The target was 5-carboxymethyl-2-hydroxymuconate isomerase from Thalassospira. Its binding site comprised two helical stretches and the adjoining loops, offering hydrophobic side chains, a few charges and exposed backbone.

Target sequence: MPILTLTVSPALVEPLTLVADDVADHLLGIIREHLAPRAGTEQIMFVPALEVVRGCALLAKLEHRASESRSMEIRKACADAIAHFLAQKFATSVRVRLIALDPQNIGASDIGVEAGL

The starting design was an 86-residue minibinder: GLSAADVASETIRLKGEHGEIVLAIRIDRRGDLQLAAAKIFPKPGATKAEQAADWEAAMREVRRRAPEYRRRLRRKLRELRRRARR

Co-folded model of the target and the binder:
Amino acid sequence: MPILTLTVSPALVEPLTLVADDVADHLLGIIREHLAPRAGTEQIMFVPALEVVRGCALLAKLEHRASESRSMEIRKACADAIAHFLAQKFATSVRVRLIALDPQNIGASDIGVEAGL
Amino acid sequence: GLSAADVASETIRLKGEHGEIVLAIRIDRRGDLQLAAAKIFPKPGATKAEQAADWEAAMREVRRRAPEYRRRLRRKLRELRRRARR
Repeated sequence: MPILTLTVSPALVEPLTLVADDVADHLLGIIREHLAPRAGTEQIMFVPALEVVRGCALLAKLEHRASESRSMEIRKACADAIAHFLAQKFATSVRVRLIALDPQNIGASDIGVEAGL
Repeated sequence: GLSAADVASETIRLKGEHGEIVLAIRIDRRGDLQLAAAKIFPKPGATKAEQAADWEAAMREVRRRAPEYRRRLRRKLRELRRRARR
């Protein structure tokens, strides 16, 4: 269930579009290395901000299920890896937040669209 | 005004093999470098992959020169703040 939302300054939308596949692949690799999610449950979305009035040009929020294997040390390491990668890729300031959610408080419904599997 | 004392910025032009990239960089109140704008001007016929390679080269150059940009922009910010307080 790890859901990464990368909110992007309007100034960076064009360069992000240019390198989007590479960025998504690298972020997915970081999520897999640190959080070990069940395969195929990850989601990564790039969202353009209308404007960044205050704060960093890039904001990454990674919502995930809490578990004993996802300690604060592991979550901090994952956040650091995301921040360093994005800061290198775009040479700008980055804010990253990993948000652990109690599984008992998650109501979920997923509907897939099968396209000739 | 007060907002002018909060920000110092600079335009950087980076020629790549497949075009030009124009960046606006700034120092915020915390002293951190930010890209405030980025525009990509590819040569005719430049592919997406070629433009991506130019972008990566540009970001390596910005990272390599970041201490220089930070020092220069910090000087500008200090001067702007000094003038605004008169």

The binder used its third strand (Q34, L35, A38 and I40) to meet target L12, E14, P15, T92 and S93. Its first helix, from K48 to R63, lay across target P15, L18 and the stretch from Q88 to A91. All structures and binding effects here were computed rather than measured, so they could be mistaken.

## Variant 1: E56Y

Binder E56, on the helix, formed a salt bridge with target K89 but also sat near the like charge of target D22. The prediction for E56Y: probably a worse binder.

The tyrosine rested against target V19 and K89 and hydrogen-bonded to D22. Those contacts apparently did not repay the loss of the salt bridge, and the starting design remained the running best.

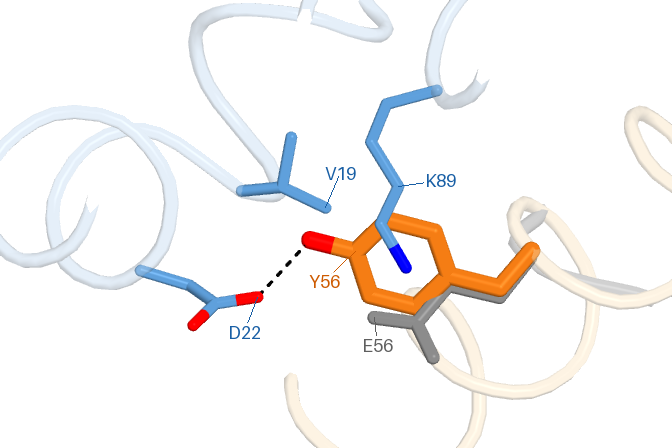
E56Y, with the old side chain in gray, the new one in orange, and target V19, D22 and K89 in blue. These views use one predicted model apiece and draw its polar contacts as dashes; the text follows the consensus of the predictions, so the two can differ.

## Variant 2: Q51N

Binder Q51, also on the helix, leaned on target L18. Predicted binding after Q51N was about unchanged.

Asparagine keeps the amide on a shorter side chain and still reached L18, which may explain the tolerance. The mutation was not carried forward.

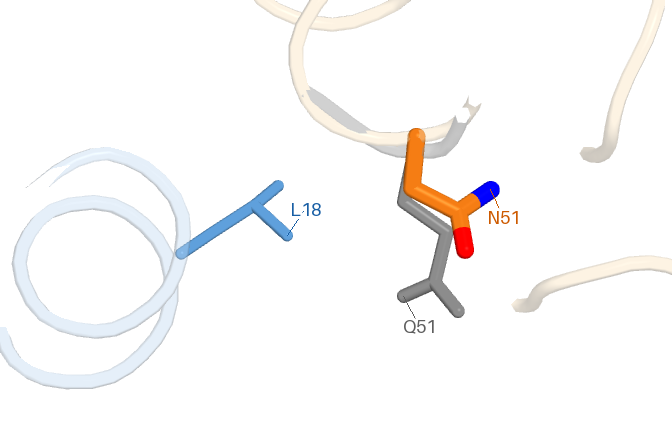
Q51N beside target L18.

## Variant 3: A36W and R63I

Binder A36, on the strand, only grazed target A11, while helix residue R63 lay against target Q88 and hydrogen-bonded to its backbone. In sum, A36W with R63I was a large predicted setback.

The variant could not be placed reliably on the target. Tryptophan may have crowded the strand, and isoleucine has no side-chain hydrogen bond donor, but the two effects could not be separated.

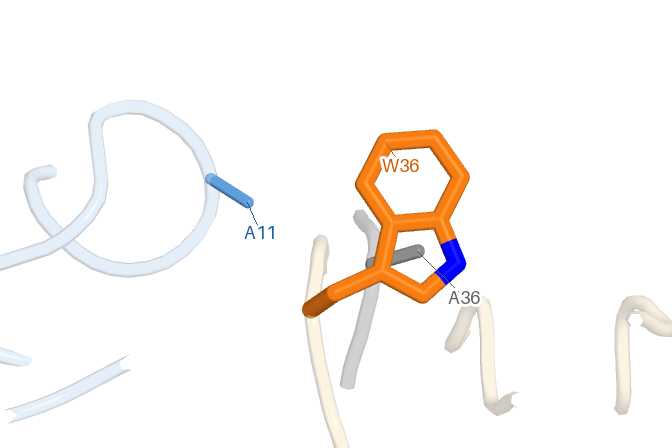
A36W near target A11, with the variant laid onto the earlier design's pose.

## Variant 4: Q34H

Binder Q34, on the strand, touched target loop residue S93. Swapping in Q34H gave a binder predicted to be stronger, and it became the running best.

Histidine kept the S93 contact. Elsewhere, binder I40 gained a backbone hydrogen bond to target E14, while binder M59 and V62 eased away from target K89 and A91, respectively. The more rigid ring may have seated the strand a little differently, though the local contact alone did not explain the gain.

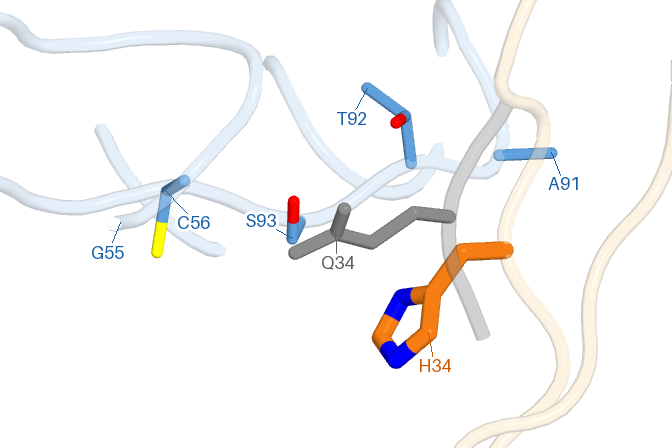
Q34H among target G55, C56, A91, T92 and S93.

## Variant 5: R63S

Binder R63 held target Q88 through packing and a hydrogen bond to its backbone. With R63S included, the binder was expected to fall far short of the running best.

No dependable bound arrangement emerged. Serine is probably too short to reach Q88, which suggested that arginine's length and donor groups anchored this part of the helix. That reading also fitted variant 3.

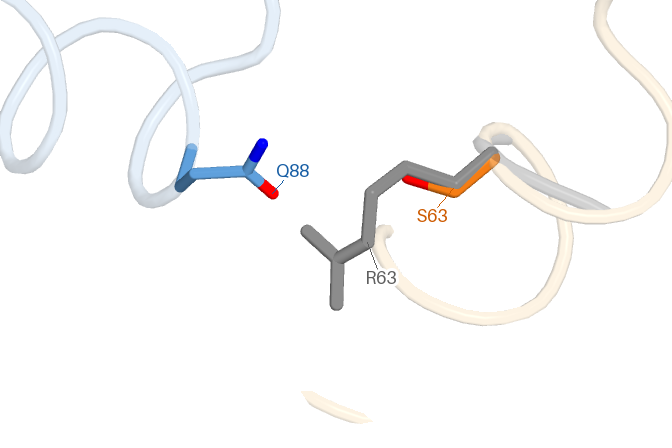
R63S near target Q88, overlaid on the earlier design's pose.

## Variant 6: E56W

Binder E56 still paired with target K89, close to target D22. The call on E56W: probably a much worse binder.

Like tyrosine, tryptophan contacted target V19 and K89 and hydrogen-bonded to D22. Again, an aromatic ring seemed a poor trade for a negative charge beside the lysine, however plausible its contacts looked.

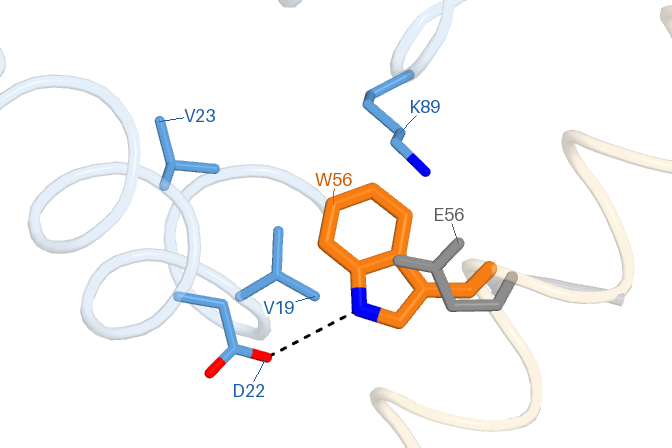
E56W with target V19, D22, V23 and K89.

## Variant 7: A52L and E56M

On the binder helix, A52 lightly brushed target L18 and V19, and E56 supplied the salt bridge to target K89. Modelled binding after A52L and E56M was sharply reduced.

The complex was too uncertain to read new contacts from. Methionine removed the charge and leucine may have overfilled a narrow gap, so either or both could have been responsible.

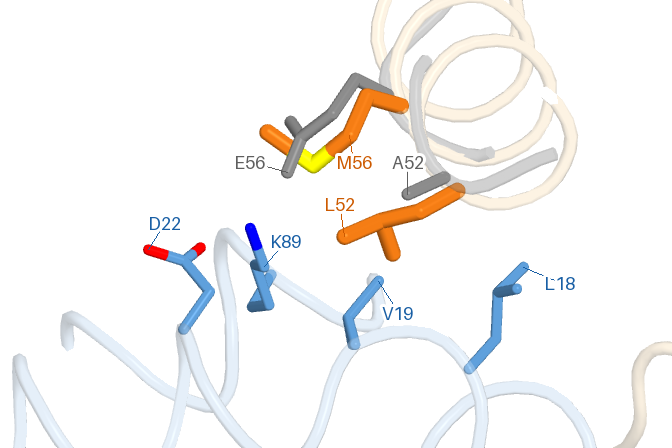
A52L and E56M with target L18, V19, D22 and K89, overlaid on the earlier design's pose.

## Variant 8: A38F

Binder A38 sat against target P15, and its backbone hydrogen-bonded to that of target A11. A38F amounted to a major setback in predicted binding.

The binder had no convincing placement. Where two backbones approach this closely, a phenyl ring could well force them apart.

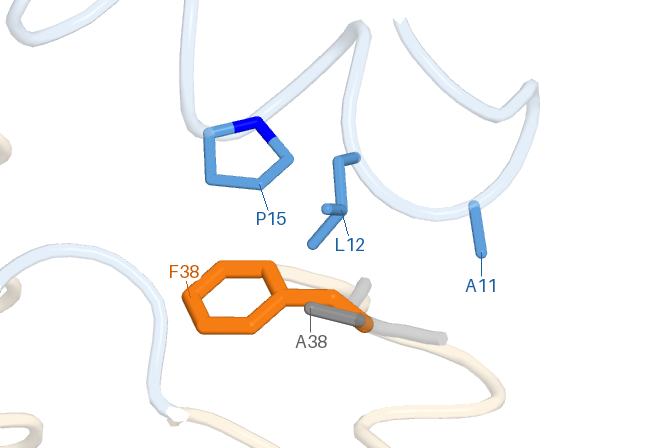
A38F beside target A11, L12 and P15.

## Variant 9: L35I

Binder L35, on the strand, contacted target L12 and A91, while its backbone hydrogen-bonded to the A91 backbone and to T92. With L35I swapped in, predicted binding ended up much like that of the running best.

Isoleucine kept the hydrogen bonds and A91 packing but let go of L12, suggesting that contact was dispensable. Binder M59 regained target K89, and binder H34 lost target S93. The running best retained leucine.

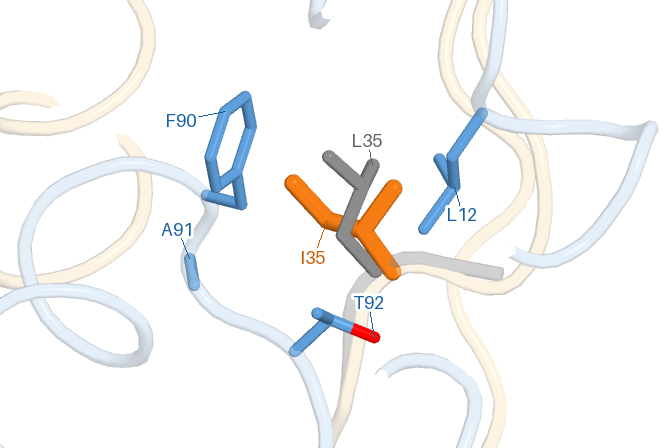
L35I among target L12, F90, A91 and T92.

## Variant 10: E56Y

E56Y again replaced the binder's salt-bridge partner for target K89, this time with H34 present. As long as it carried this mutation, the binder was predicted to underperform the running best.

Tyrosine made the same contacts with target V19, D22 and K89 as before, and binder H34 slipped off target S93. A similar penalty in both backgrounds strengthened the case for the charge pair.

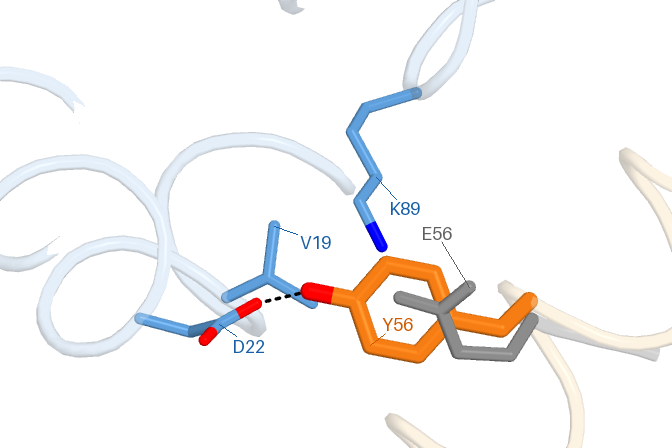
E56Y in the H34 background, with target V19, D22 and K89.

## Variant 11: K39Y and V62M

Binder K39, on the strand, made only glancing contact with target E14, as did helix residue V62 with target A91. The forecast for K39Y with V62M: probably a far worse binder.

The binding geometry was unresolved. Losing a positive charge near E14 or adding bulk might have hurt, but such faint original contacts offered no clear explanation.

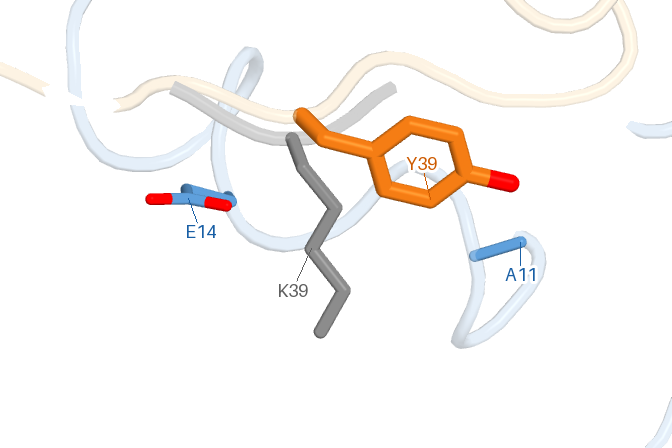
K39Y near target A11 and E14, overlaid on the earlier design's pose.

## Variant 12: L35D and E56D

Binder L35 nestled against target L12 and A91, and binder E56 paired with target K89. Computed binding after L35D and E56D dropped steeply.

No trustworthy complex was obtained. Aspartate at 35 would put a charge into nonpolar surroundings, where shedding water is costly. E56D kept its charge and was the milder change chemically, though this variant isolated neither.

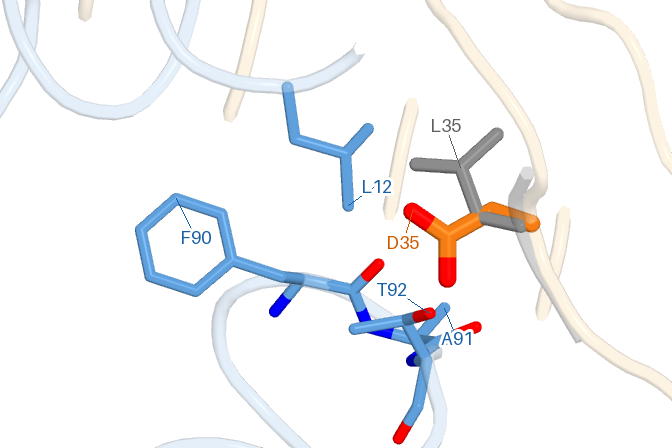
L35D with target L12, F90, A91 and T92, overlaid on the earlier design's pose.

## Variant 13: A38M

Binder A38 tucked its methyl group against target P15, beside the backbone link to target A11. The summary for A38M was another large predicted setback.

Its position on the target was uncertain. Flexible methionine fared poorly just as rigid phenylalanine had, pointing to size as the likely problem.

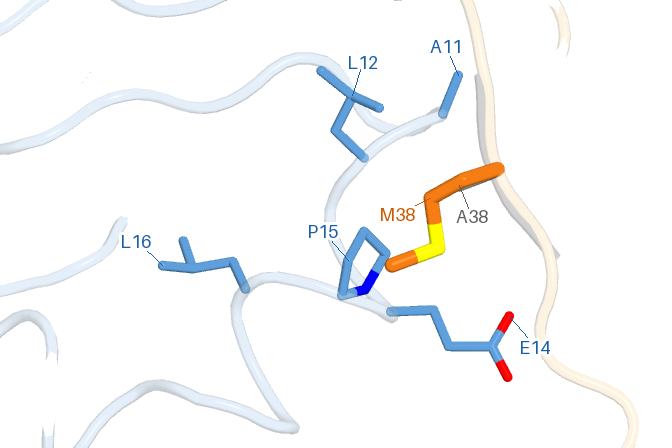
A38M with target A11, L12, E14, P15 and L16, overlaid on the earlier design's pose.

## Variant 14: K48Y

Binder K48, early in the helix, lay against target L18. Swapping in K48Y left the binder much weaker in the prediction.

No reliable structure showed where the tyrosine went. Lysine's flexible carbon chain may fit against leucine in a way a broad ring cannot, but the contacts did not establish the cause.

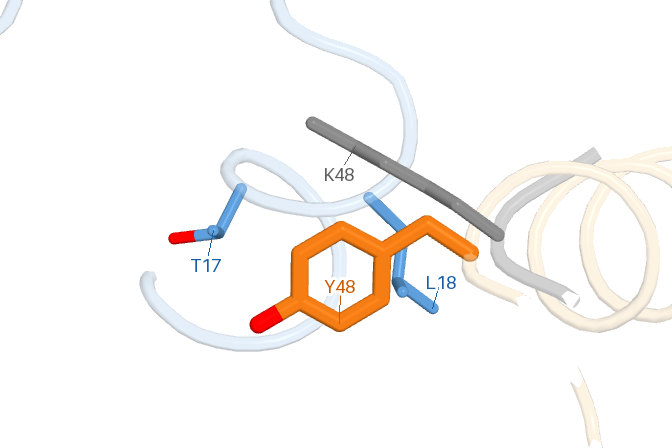
K48Y beside target T17 and L18.

## Variant 15: K15P and E56D

Binder K15, on the first strand, had no consistent target contact, while E56 bridged to target K89 near D22. With K15P and E56D included, the binder was expected to outbind the running best, and both were carried forward.

Aspartate preserved the salt bridge and remained close to D22. Binder M59 regained target K89, and binder I40 lost its backbone hydrogen bond to target E14. The shorter acid may have fitted better, or proline may have stiffened the fold, so neither could take the credit alone. The result did make L35D the likelier culprit in variant 12.

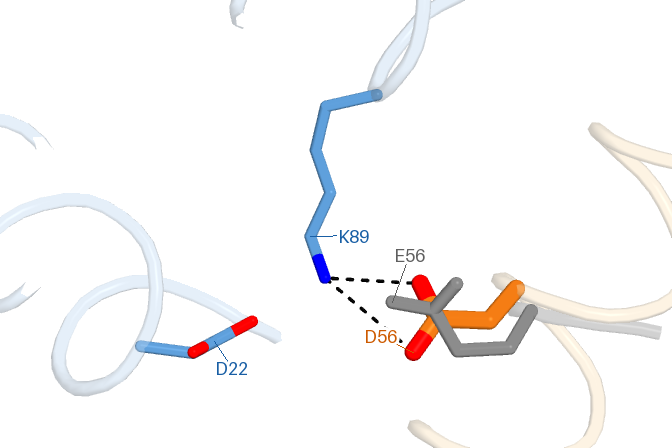
E56D with target D22 and K89.

## Variant 16: L35V

In the new running best, binder L35 touched target L12 and made backbone hydrogen bonds to target A91 and T92. The prediction for L35V: probably a better binder. It became the running best.

Valine kept those bonds and traded L12 for packing against A91. Binder I40 recovered its hydrogen bond to target E14, while binder M59 left target K89. Since isoleucine, also beta-branched, had been neutral in an earlier background, valine's smaller size may have helped the strand settle.

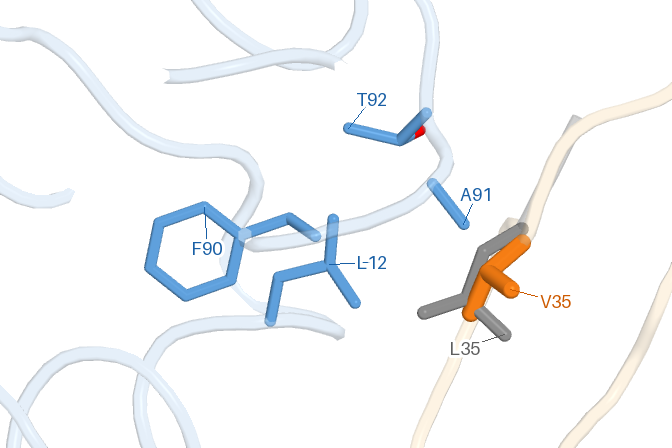
L35V among target L12, F90, A91 and T92.

## Variant 17: K48R and D56Y

Binder K48 rested on target L18, and binder D56 held the salt bridge to target K89. Predicted binding after K48R and D56Y was greatly reduced.

Arginine kept L18 and hydrogen-bonded to the target T17 backbone, while tyrosine contacted target V19 and K89 and hydrogen-bonded to D22. Binder M59 and V62 gained packing, but binder R63 lost a hydrogen bond to target Q88. The earlier tyrosine variants made the missing salt bridge the main suspect, without clearing K48R.

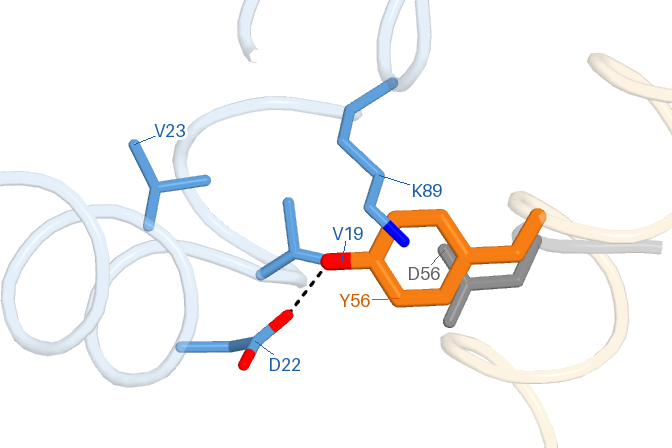
D56Y with target V19, D22, V23 and K89.

## The overall best and what this target wants

Variant 16, carrying K15P, Q34H, L35V and E56D, was the overall best. It had a confidently modelled interface and was predicted to bind far better than the start.

Final sequence: GLSAADVASETIRLPGEHGEIVLAIRIDRRGDLHVAAAKIFPKPGATKAEQAADWDAAMREVRRRAPEYRRRLRRKLRELRRRARR

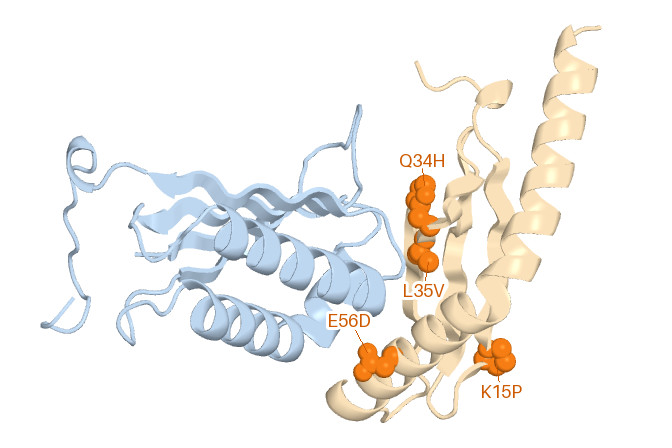
The final complex, with the target in pale blue, the binder in pale orange and the side chains that differ from the start as orange spheres.

The predictions favored a close-fitting binder strand, with backbone hydrogen bonds from position 35 to target A91 and T92, from 38 to A11, and from 40 to E14. The preferred side chains were histidine at 34, which ended up against target T92, a compact hydrophobe at 35 and a small alanine at 38. Binder I40, W55 and M59 covered the nonpolar surface of target P15, L18, F90 and A91, though none was varied.

On the binder helix, the predictions favored an acid at 56 for target K89, arginine at 63 for target Q88, and lysine at 48 with either amide at 51 for target L18. They disfavored bulk at 38, aromatics at 48 or 56, shortening 63 to serine and, less certainly, a charge at 35. Keeping the backbone fit and the salt bridge appeared to matter more than adding contacts with larger side chains.